# Designing a minibinder against HslJ

The target was the heat shock protein HslJ from Sinobacterium.

Target sequence: MKKILLAALIASTAACSQLNGVTDMMSSDSLVGKWDISSINNEAVNEDSKAYIEFGKDGKVHGNSSCNNFTGGFDIAKMGLDFGPIAGTRKLCDNAANLQETKLLQALPKVSDYGIEDGGLVLKDAEGNTLVKAQRQ

Starting binder sequence: EEYYEVPEGLKEEVLDFIYQFIEEFGDDDDDDDDDGYYYFWLYYNNKLYYFAVPPNDLSKILFKKIQ

This is the structural model for those sequences.
Amino acid sequence: MKKILLAALIASTAACSQLNGVTDMMSSDSLVGKWDISSINNEAVNEDSKAYIEFGKDGKVHGNSSCNNFTGGFDIAKMGLDFGPIAGTRKLCDNAANLQETKLLQALPKVSDYGIEDGGLVLKDAEGNTLVKAQRQ
Amino acid sequence: EEYYEVPEGLKEEVLDFIYQFIEEFGDDDDDDDDDGYYYFWLYYNNKLYYFAVPPNDLSKILFKKIQ
Repeated sequence: MKKILLAALIASTAACSQLNGVTDMMSSDSLVGKWDISSINNEAVNEDSKAYIEFGKDGKVHGNSSCNNFTGGFDIAKMGLDFGPIAGTRKLCDNAANLQETKLLQALPKVSDYGIEDGGLVLKDAEGNTLVKAQRQ
Repeated sequence: EEYYEVPEGLKEEVLDFIYQFIEEFGDDDDDDDDDGYYYFWLYYNNKLYYFAVPPNDLSKILFKKIQ
């Protein structure tokens, strides 16, 4: 008989700190959400691209390169954006999707800053160069 | 095409990723690989690693360096 772990005490709604999302993590709130990737290294993504990146309130990031899913962590405490380890699957897709994936995976590790400009997300390297642009979904 | 034991300092990171990946995407991406292994890449500390996870034991992860 398996032991029931008492970790099910999650429903302590009286402590409703999850309802602090109004002002909670203001930088994370502007970044939090799903962003459809529109360009990588100033080159437009493929016409049929469904590539996206989603930042969660829990410091986890996930997305799809148009071929493989990926996930990892991110940290904005240093007044920028640093991805922690990121990992994903290794399926092969068509050549255009594989090339786009390669470009995205080469860009993400260089990210050290972000900005929201004209309602879009811009991921930047340490020198301020644009690496990825995306639009909120 | 050589696989190595996971470096001790990376084992927790890889396990956390596997659980996070399954939680987010499920295992309906388990297309039949010939040997049943799940194949992943990991970007960590400015290095890219490949690793494989056996179907019956998530604790026996193998790493492969990119050539």

Every structure and effect on binding described here was computed rather than measured, and is at best a plausible guess.

## Isoleucine at 13

The first candidate put isoleucine in place of the binder's Glu13, and the modelled interface improved. From the first helix, the glutamate had only grazed the target's Pro85, whereas the isoleucine packed against it. A proline ring offers a nonpolar surface, which probably suited a hydrocarbon side chain better than a carboxylate. This candidate became the incumbent.

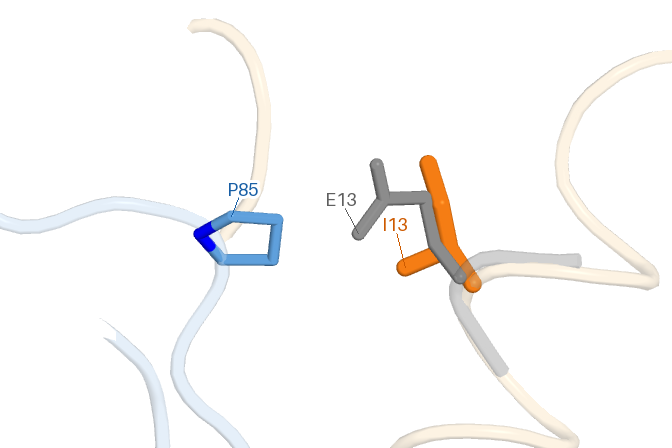
Isoleucine (orange) in place of Glu13 (gray), with the target's Pro85 (blue). In every panel, a dashed line is a polar contact in that particular model; the text follows the consensus of the predictions, so the two can differ.

## Threonine at 41

With threonine in place of Trp41, in the binder's first strand, computed binding was essentially unchanged. The tryptophan had touched the target's Phe70, Ile86, Ala87, Gly88, Arg90 and Leu105. Threonine kept just the Arg90 contact and the main-chain hydrogen bond with Gly88, while the binder's Tyr43 picked up Leu105. Strand pairing may therefore have mattered more here than the big ring. The incumbent stayed.

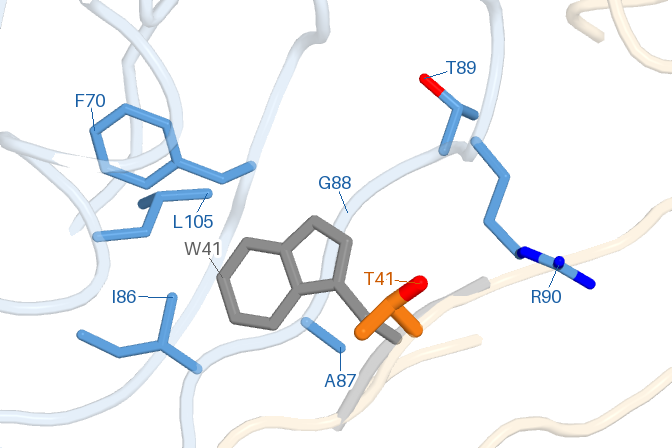
Threonine in place of Trp41, with the target's Phe70, Ile86 through Arg90, and Leu105.

## Lysine at 17, glutamine at 42

Lysine in place of Phe17 and glutamine in place of Leu42 made predicted binding far weaker. Both original side chains had rested on the target's Ala87, and the phenylalanine had also covered Thr71 and Gly88. The candidate could not be placed reliably, perhaps because polar groups made a poor cover for this largely nonpolar patch. Neither swap was kept.

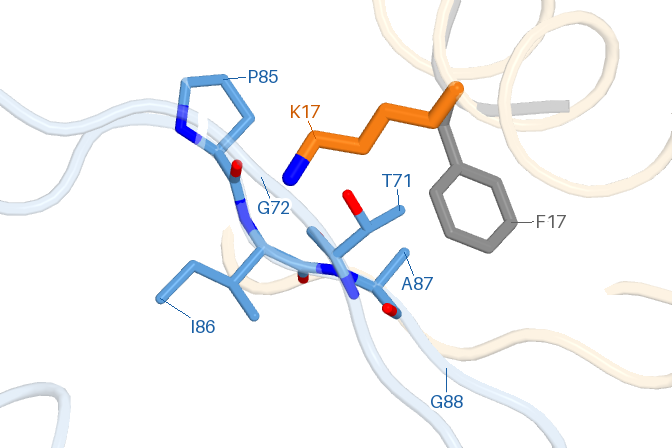
Lysine in place of Phe17, laid onto the earlier pose, near the target's Thr71, Ala87 and Gly88.

## Histidine at 24, serine at 28

The calculation was indifferent to histidine in place of Glu24 together with serine in place of Asp28. The new histidine still leaned on the target's His62, though without the glutamate's hydrogen bond, and in the binder's loop the serine gave up the aspartate's hydrogen bond to the target's Asn69. Those bonds apparently added little, as is common where water competes for them. The incumbent was retained.

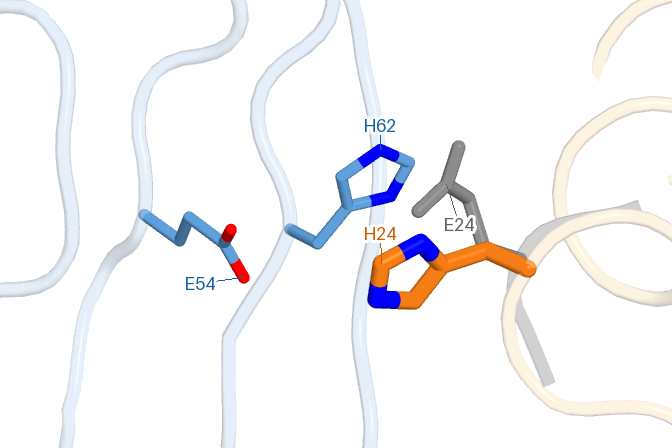
Histidine in place of Glu24, the old binder laid onto the new pose, with the target's Glu54 and His62.

## Asparagine at 20, glycine at 24

When asparagine went in place of Gln20 and glycine in place of Glu24, the modelled interface deteriorated. The glutamine had lain against the target's Lys60 and Thr71, hydrogen bonding to Thr71 and the Gly72 backbone. The shorter asparagine hardly reached Lys60, and the glycine lost hold of the target's His62. Lost reach or a helix loosened by glycine could each have been responsible, and both swaps were dropped.

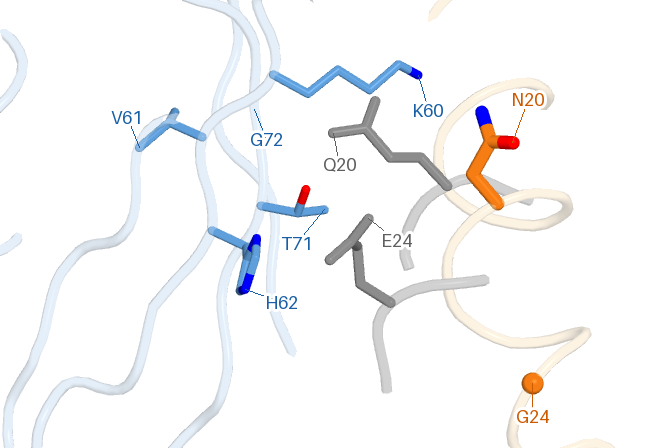
Asparagine in place of Gln20 and glycine in place of Glu24, with the target's Lys60, His62, Thr71 and Gly72.

## Tryptophan at 25, valine at 42

Tryptophan in place of Phe25, paired with valine in place of Leu42, sent computed binding down. The phenylalanine had contacted the target's His62, Asn69 and Phe70, but the larger ring met only Asn69. Valine still touched the target's Ala87, while the binder's Gln20 lost its hydrogen bond to the target's Thr71. The indole may have unseated the helix, although the swaps were not separated. The incumbent stood.

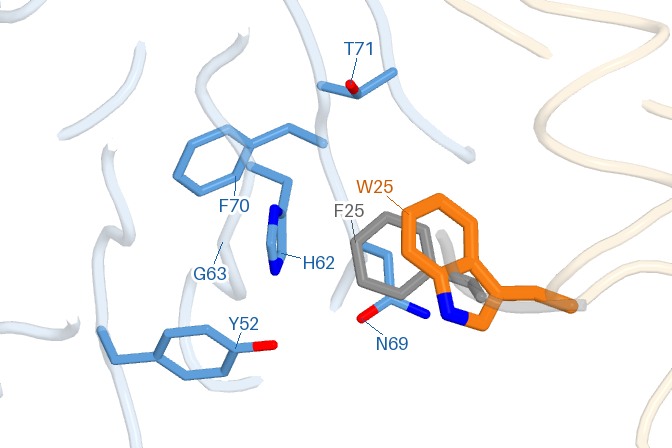
Tryptophan in place of Phe25, near the target's His62, Asn69 and Phe70.

## Methionine at 20, histidine at 21

A candidate with methionine in place of Gln20 and histidine in place of Phe21 was strongly disfavored by the calculation. No trustworthy pose emerged, and it was set aside. Methionine lacks the glutamine's hydrogen-bonding amide, and histidine is more polar than the ring that had covered the target's Asn69, Thr71 and Thr89, so either could have undermined the helix face.

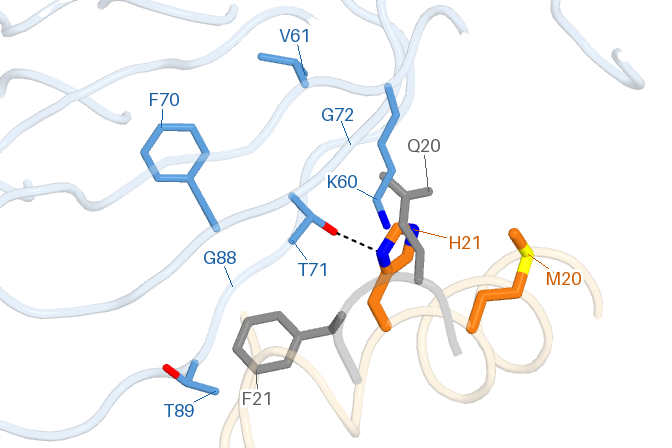
Methionine in place of Gln20 and histidine in place of Phe21, near the target's Lys60, Thr71 and Thr89.

## Tryptophan at 17, aspartate at 40, leucine at 43

Next came tryptophan in place of Phe17, aspartate in place of Phe40 and leucine in place of Tyr43, and computed binding fell steeply. In the incumbent, Phe40 had lain over the target's Gly88 and Thr89, while Tyr43 had paired with the target's Ile86 backbone and touched its Pro109. A charge on the pairing strand was one plausible culprit, but without a dependable pose no swap could be singled out. All were discarded.

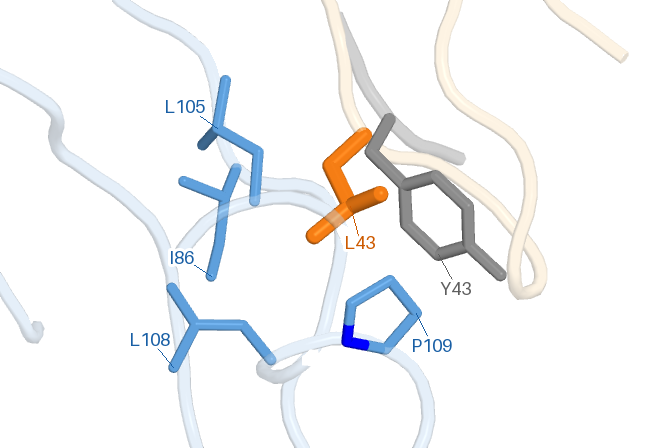
Leucine in place of Tyr43, with the target's Ile86, Leu105, Leu108 and Pro109.

## Leucine at 41

With leucine in place of Trp41, predicted binding was weaker. Like threonine earlier, leucine kept the main-chain bond to the target's Gly88 and the contact with Arg90, but this time the binder shifted. The contacts did not explain the difference, though threonine's greater liking for strands might have offset the lost ring where leucine could not. Tryptophan remained in the incumbent.

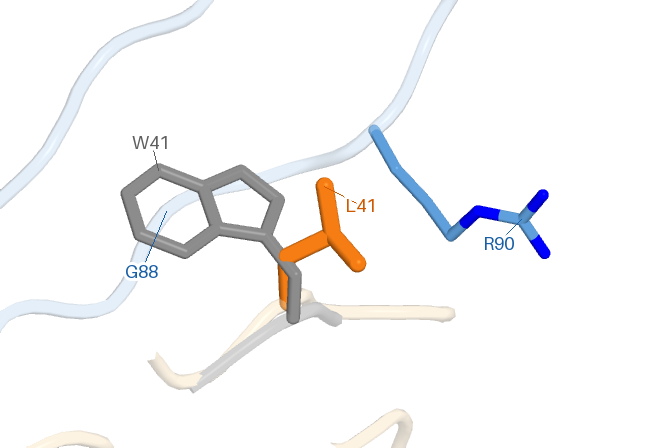
Leucine in place of Trp41, the old binder laid onto the new pose, with the target's Gly88 and Arg90.

## Phenylalanine at 42

Phenylalanine in place of Leu42 was disfavored by the calculation. The ring kept the leucine's contact with the target's Ala87 and added Pro85, so the contacts alone gave no reason for the decline. Possibly its bulk was awkward beside the binder's helix, which used the same patch. The leucine was kept.

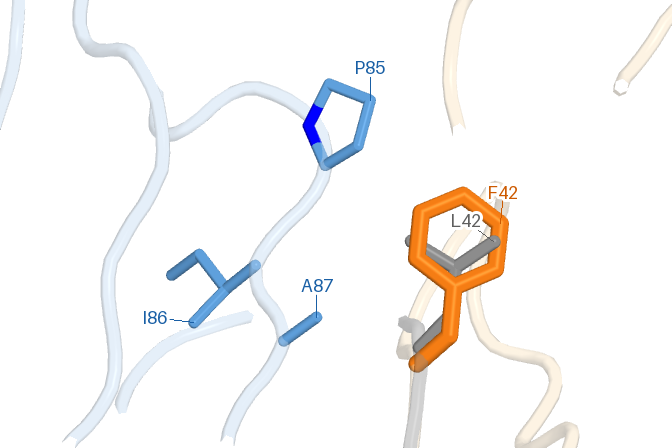
Phenylalanine in place of Leu42, with the target's Pro85, Ile86 and Ala87.

## Leucine at 17, isoleucine at 24

Leucine in place of Phe17 and isoleucine in place of Glu24 made predicted binding stronger. The leucine settled against the target's Gly72, Pro85 and Ala87, and its backbone hydrogen bonded to Thr71, where the ring had formerly packed. The isoleucine stayed on the target's His62 without the old hydrogen bond. Aliphatic side chains may have seated the helix better, though neither swap could be credited alone. Both passed into the new incumbent.

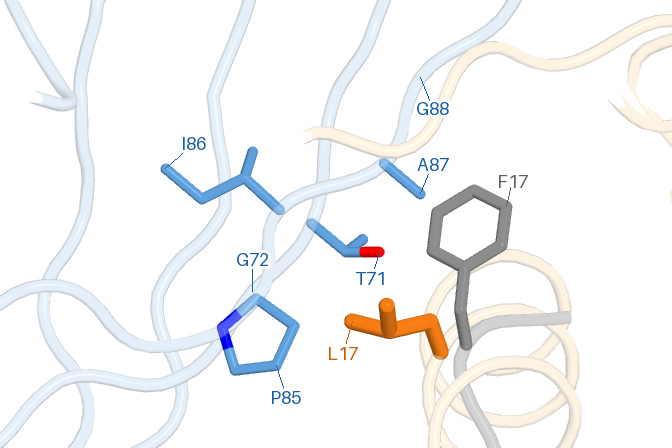
Leucine in place of Phe17, with the target's Thr71, Gly72, and Pro85 through Gly88.

## Isoleucine at 50

On the binder's second strand, isoleucine in place of Tyr50 lowered computed binding. Either side chain touched the target's Arg90, but the binder's Trp41 now lost a hydrogen bond to the target's Gly88 backbone. An aromatic face is a good partner for arginine's flat, charged end, and isoleucine presumably could not substitute for it. The swap went no further.

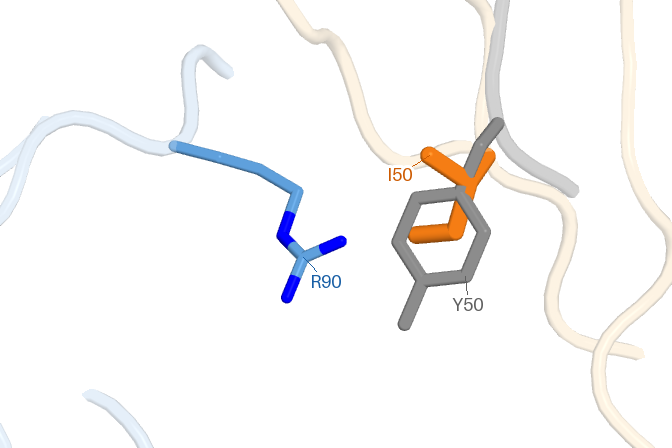
Isoleucine in place of Tyr50, with the target's Arg90.

## Proline at 16, leucine at 21

With proline in place of Asp16 and leucine in place of Phe21, the modelled interface improved. Position 16 made no lasting contact with the target before or after. The leucine kept the target's Asn69 and Thr71 and traded Thr89 for Phe70 and Gly88, while the binder's Gln20 regained its hydrogen bond to Thr71. The smaller side chain may have nestled in better, although proline could have acted through the shape of the helix. This candidate took over as the incumbent.

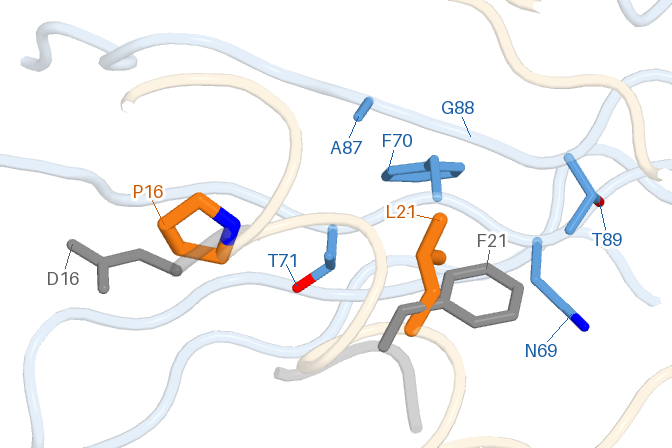
Leucine in place of Phe21 and proline in place of Asp16, with the target's Asn69 through Thr71 and Ala87 through Thr89.

## Glutamate at 44

Glutamate in place of Tyr44 left predicted binding about where it was. It touched the target's Pro85 as the tyrosine had, suggesting that this strand position did not need a ring. Elsewhere the binder's Asp30 gained a salt bridge with the target's Lys91, and its Phe25 lost touch with the target's Gly63. The incumbent carried on.

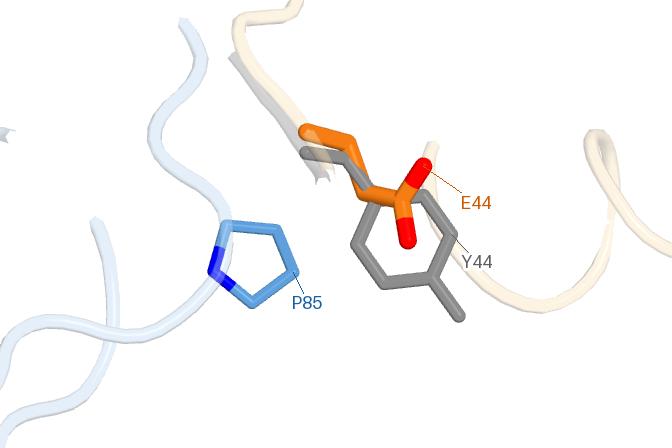
Glutamate in place of Tyr44, with the target's Pro85.

## Aspartate at 20, leucine at 51

Aspartate went in place of Gln20 and leucine in place of Phe51, and the modelled interface deteriorated. The aspartate formed a salt bridge with the target's Lys60 but lost the hydrogen bond to Thr71. The leucine merely brushed the target's Arg90, where the phenylalanine had made no stable contact. An exposed charge pair may have been a poor trade, or the second swap may have disturbed the binder's own packing. Neither was adopted.

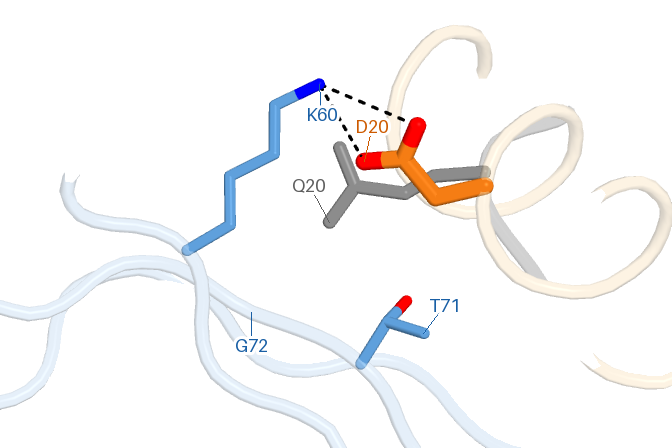
Aspartate in place of Gln20, with the target's Lys60, Thr71 and Gly72.

## Phenylalanine at 38, asparagine at 39, threonine at 41

The binder's first strand received phenylalanine in place of Tyr38, asparagine in place of Tyr39 and threonine in place of Trp41, and computed binding went up. Position 38 stayed clear of the target, and Asn39 preserved the main-chain pairing with the target's Arg90. Thr41 shed most of the tryptophan's packing but added a hydrogen bond to the target's Gly88 backbone.

The binder's acidic loop also engaged, with Asp32 against the target's Leu92 and Asp33 in a salt bridge with Arg90, although the binder's Lys64 brought a like charge near that arginine. Threonine alone had been neutral in an earlier background, so the gain probably depended on its company. All three swaps entered the incumbent.

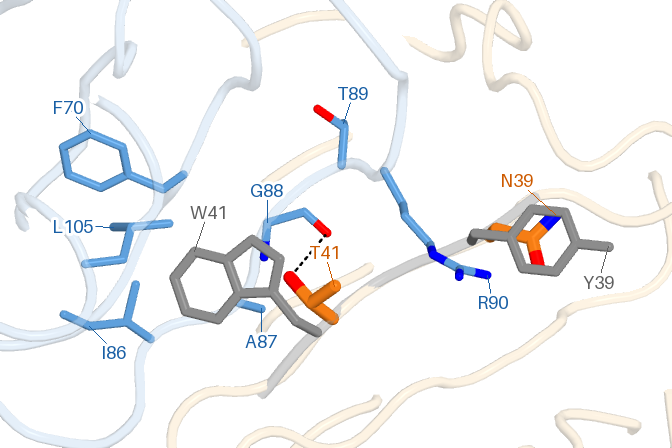
Threonine in place of Trp41 and asparagine in place of Tyr39, with the target's Phe70, Ile86 through Arg90, and Leu105.

## Alanine at 6, aspartate at 50

Alanine in place of Val6, along with aspartate in place of Tyr50, weakened predicted binding. Position 6, in a loop, held no steady contact either way. The aspartate made a salt bridge with the target's Arg90, but the binder's Asp33 lost its own, and Asp32 left the target's Leu92. The new charge pair seemed merely to displace an existing one at the cost of the aromatic ring. The incumbent held.

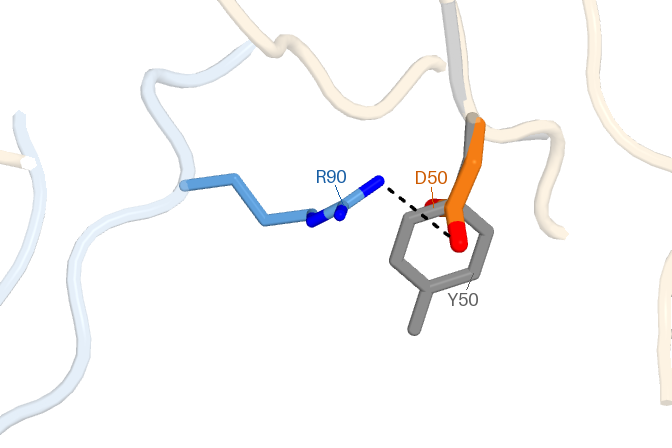
Aspartate in place of Tyr50, the old binder laid onto the new pose, with the target's Arg90.

## Tyrosine at 25, tryptophan at 30

Tyrosine in place of Phe25 and tryptophan in place of Asp30 made no appreciable difference to the modelled interface. The tyrosine added hydrogen bonds to the target's Tyr52, His62 and Gly63 backbone, and the tryptophan reached its Thr89. Meanwhile the binder's Asp32 and Asp33 let go of the target's Leu92 and Arg90, so gains and losses may have cancelled. The swaps were not carried forward.

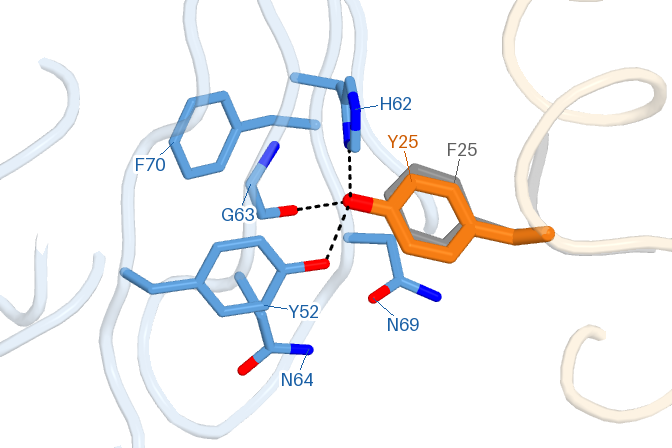
Tyrosine in place of Phe25, near the target's Tyr52, His62, Gly63 and Asn69.

## Glutamate at 21, methionine at 50

With glutamate in place of Leu21 and methionine in place of Tyr50, predicted binding was much weaker. The leucine had spanned the target's Asn69, Phe70, Thr71, Ala87 and Gly88, whereas the glutamate touched only Thr71 and Thr89. Methionine still met the target's Arg90. A charge in the middle of the interface was the likelier problem, though losing the tyrosine may have contributed. The candidate was rejected.

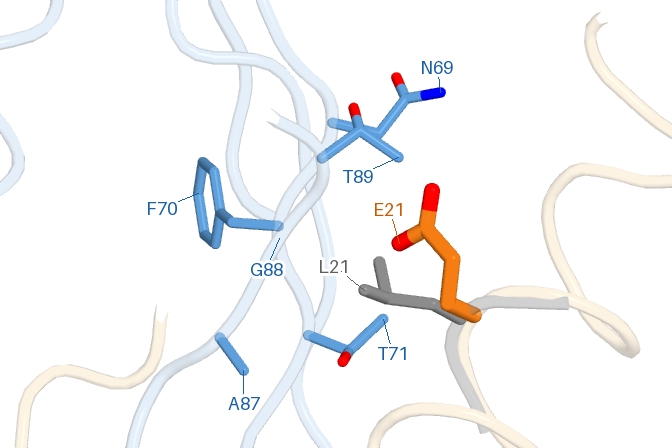
Glutamate in place of Leu21, with the target's Asn69 through Thr71 and Ala87 through Thr89.

## The resulting design and what HslJ wanted

The best design overall was the incumbent formed by the swaps at 38, 39 and 41. It carried Ile13, Pro16, Leu17, Leu21, Ile24, Phe38, Asn39 and Thr41, its interface was modelled with confidence, and its predicted binding was far stronger than at the start.

Final binder sequence: EEYYEVPEGLKEIVLPLIYQLIEIFGDDDDDDDDDGYFNFTLYYNNKLYYFAVPPNDLSKILFKKIQ

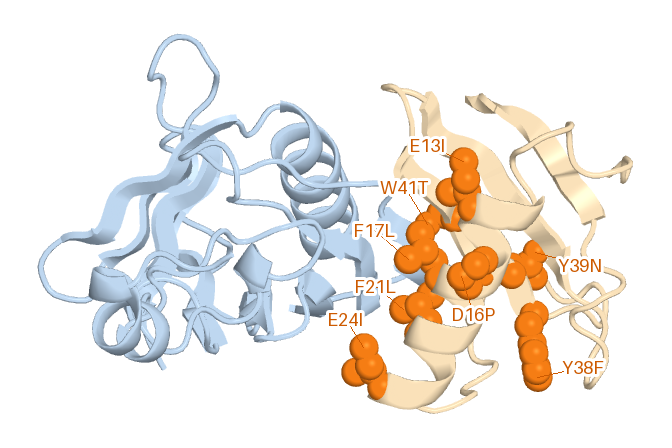
The final complex, with the target pale blue, the binder pale orange and side chains that differ from the start as orange spheres.

The predictions favored a binder helix with medium-sized aliphatic side chains: Ile13 and Leu17 by the target's Pro85, Leu21 across its Asn69 to Thr71 stretch and Gly88, and Ile24 on its His62. Among them, the binder's position 20 did best as glutamine, long enough to hydrogen bond to the target's Thr71 and Gly72, and position 25 accepted phenylalanine or tyrosine.

They also favored a strand whose backbone, at binder positions 39, 41 and 43, paired with the target's Arg90, Gly88 and Ile86. Threonine or tryptophan served at 41, and leucine at 42. The target's Arg90 was best met by the binder's Tyr50, with an acidic loop residue nearby.

The calculation disfavored leucine at binder position 41, phenylalanine at 42 and isoleucine at 50. Judging from combined swaps, it also argued against charge at 17, 21 or 40, a shortened side chain at 20, and tryptophan at 17 or 25. A new salt bridge or hydrogen bond did not reliably raise computed binding when existing contacts were lost along the way.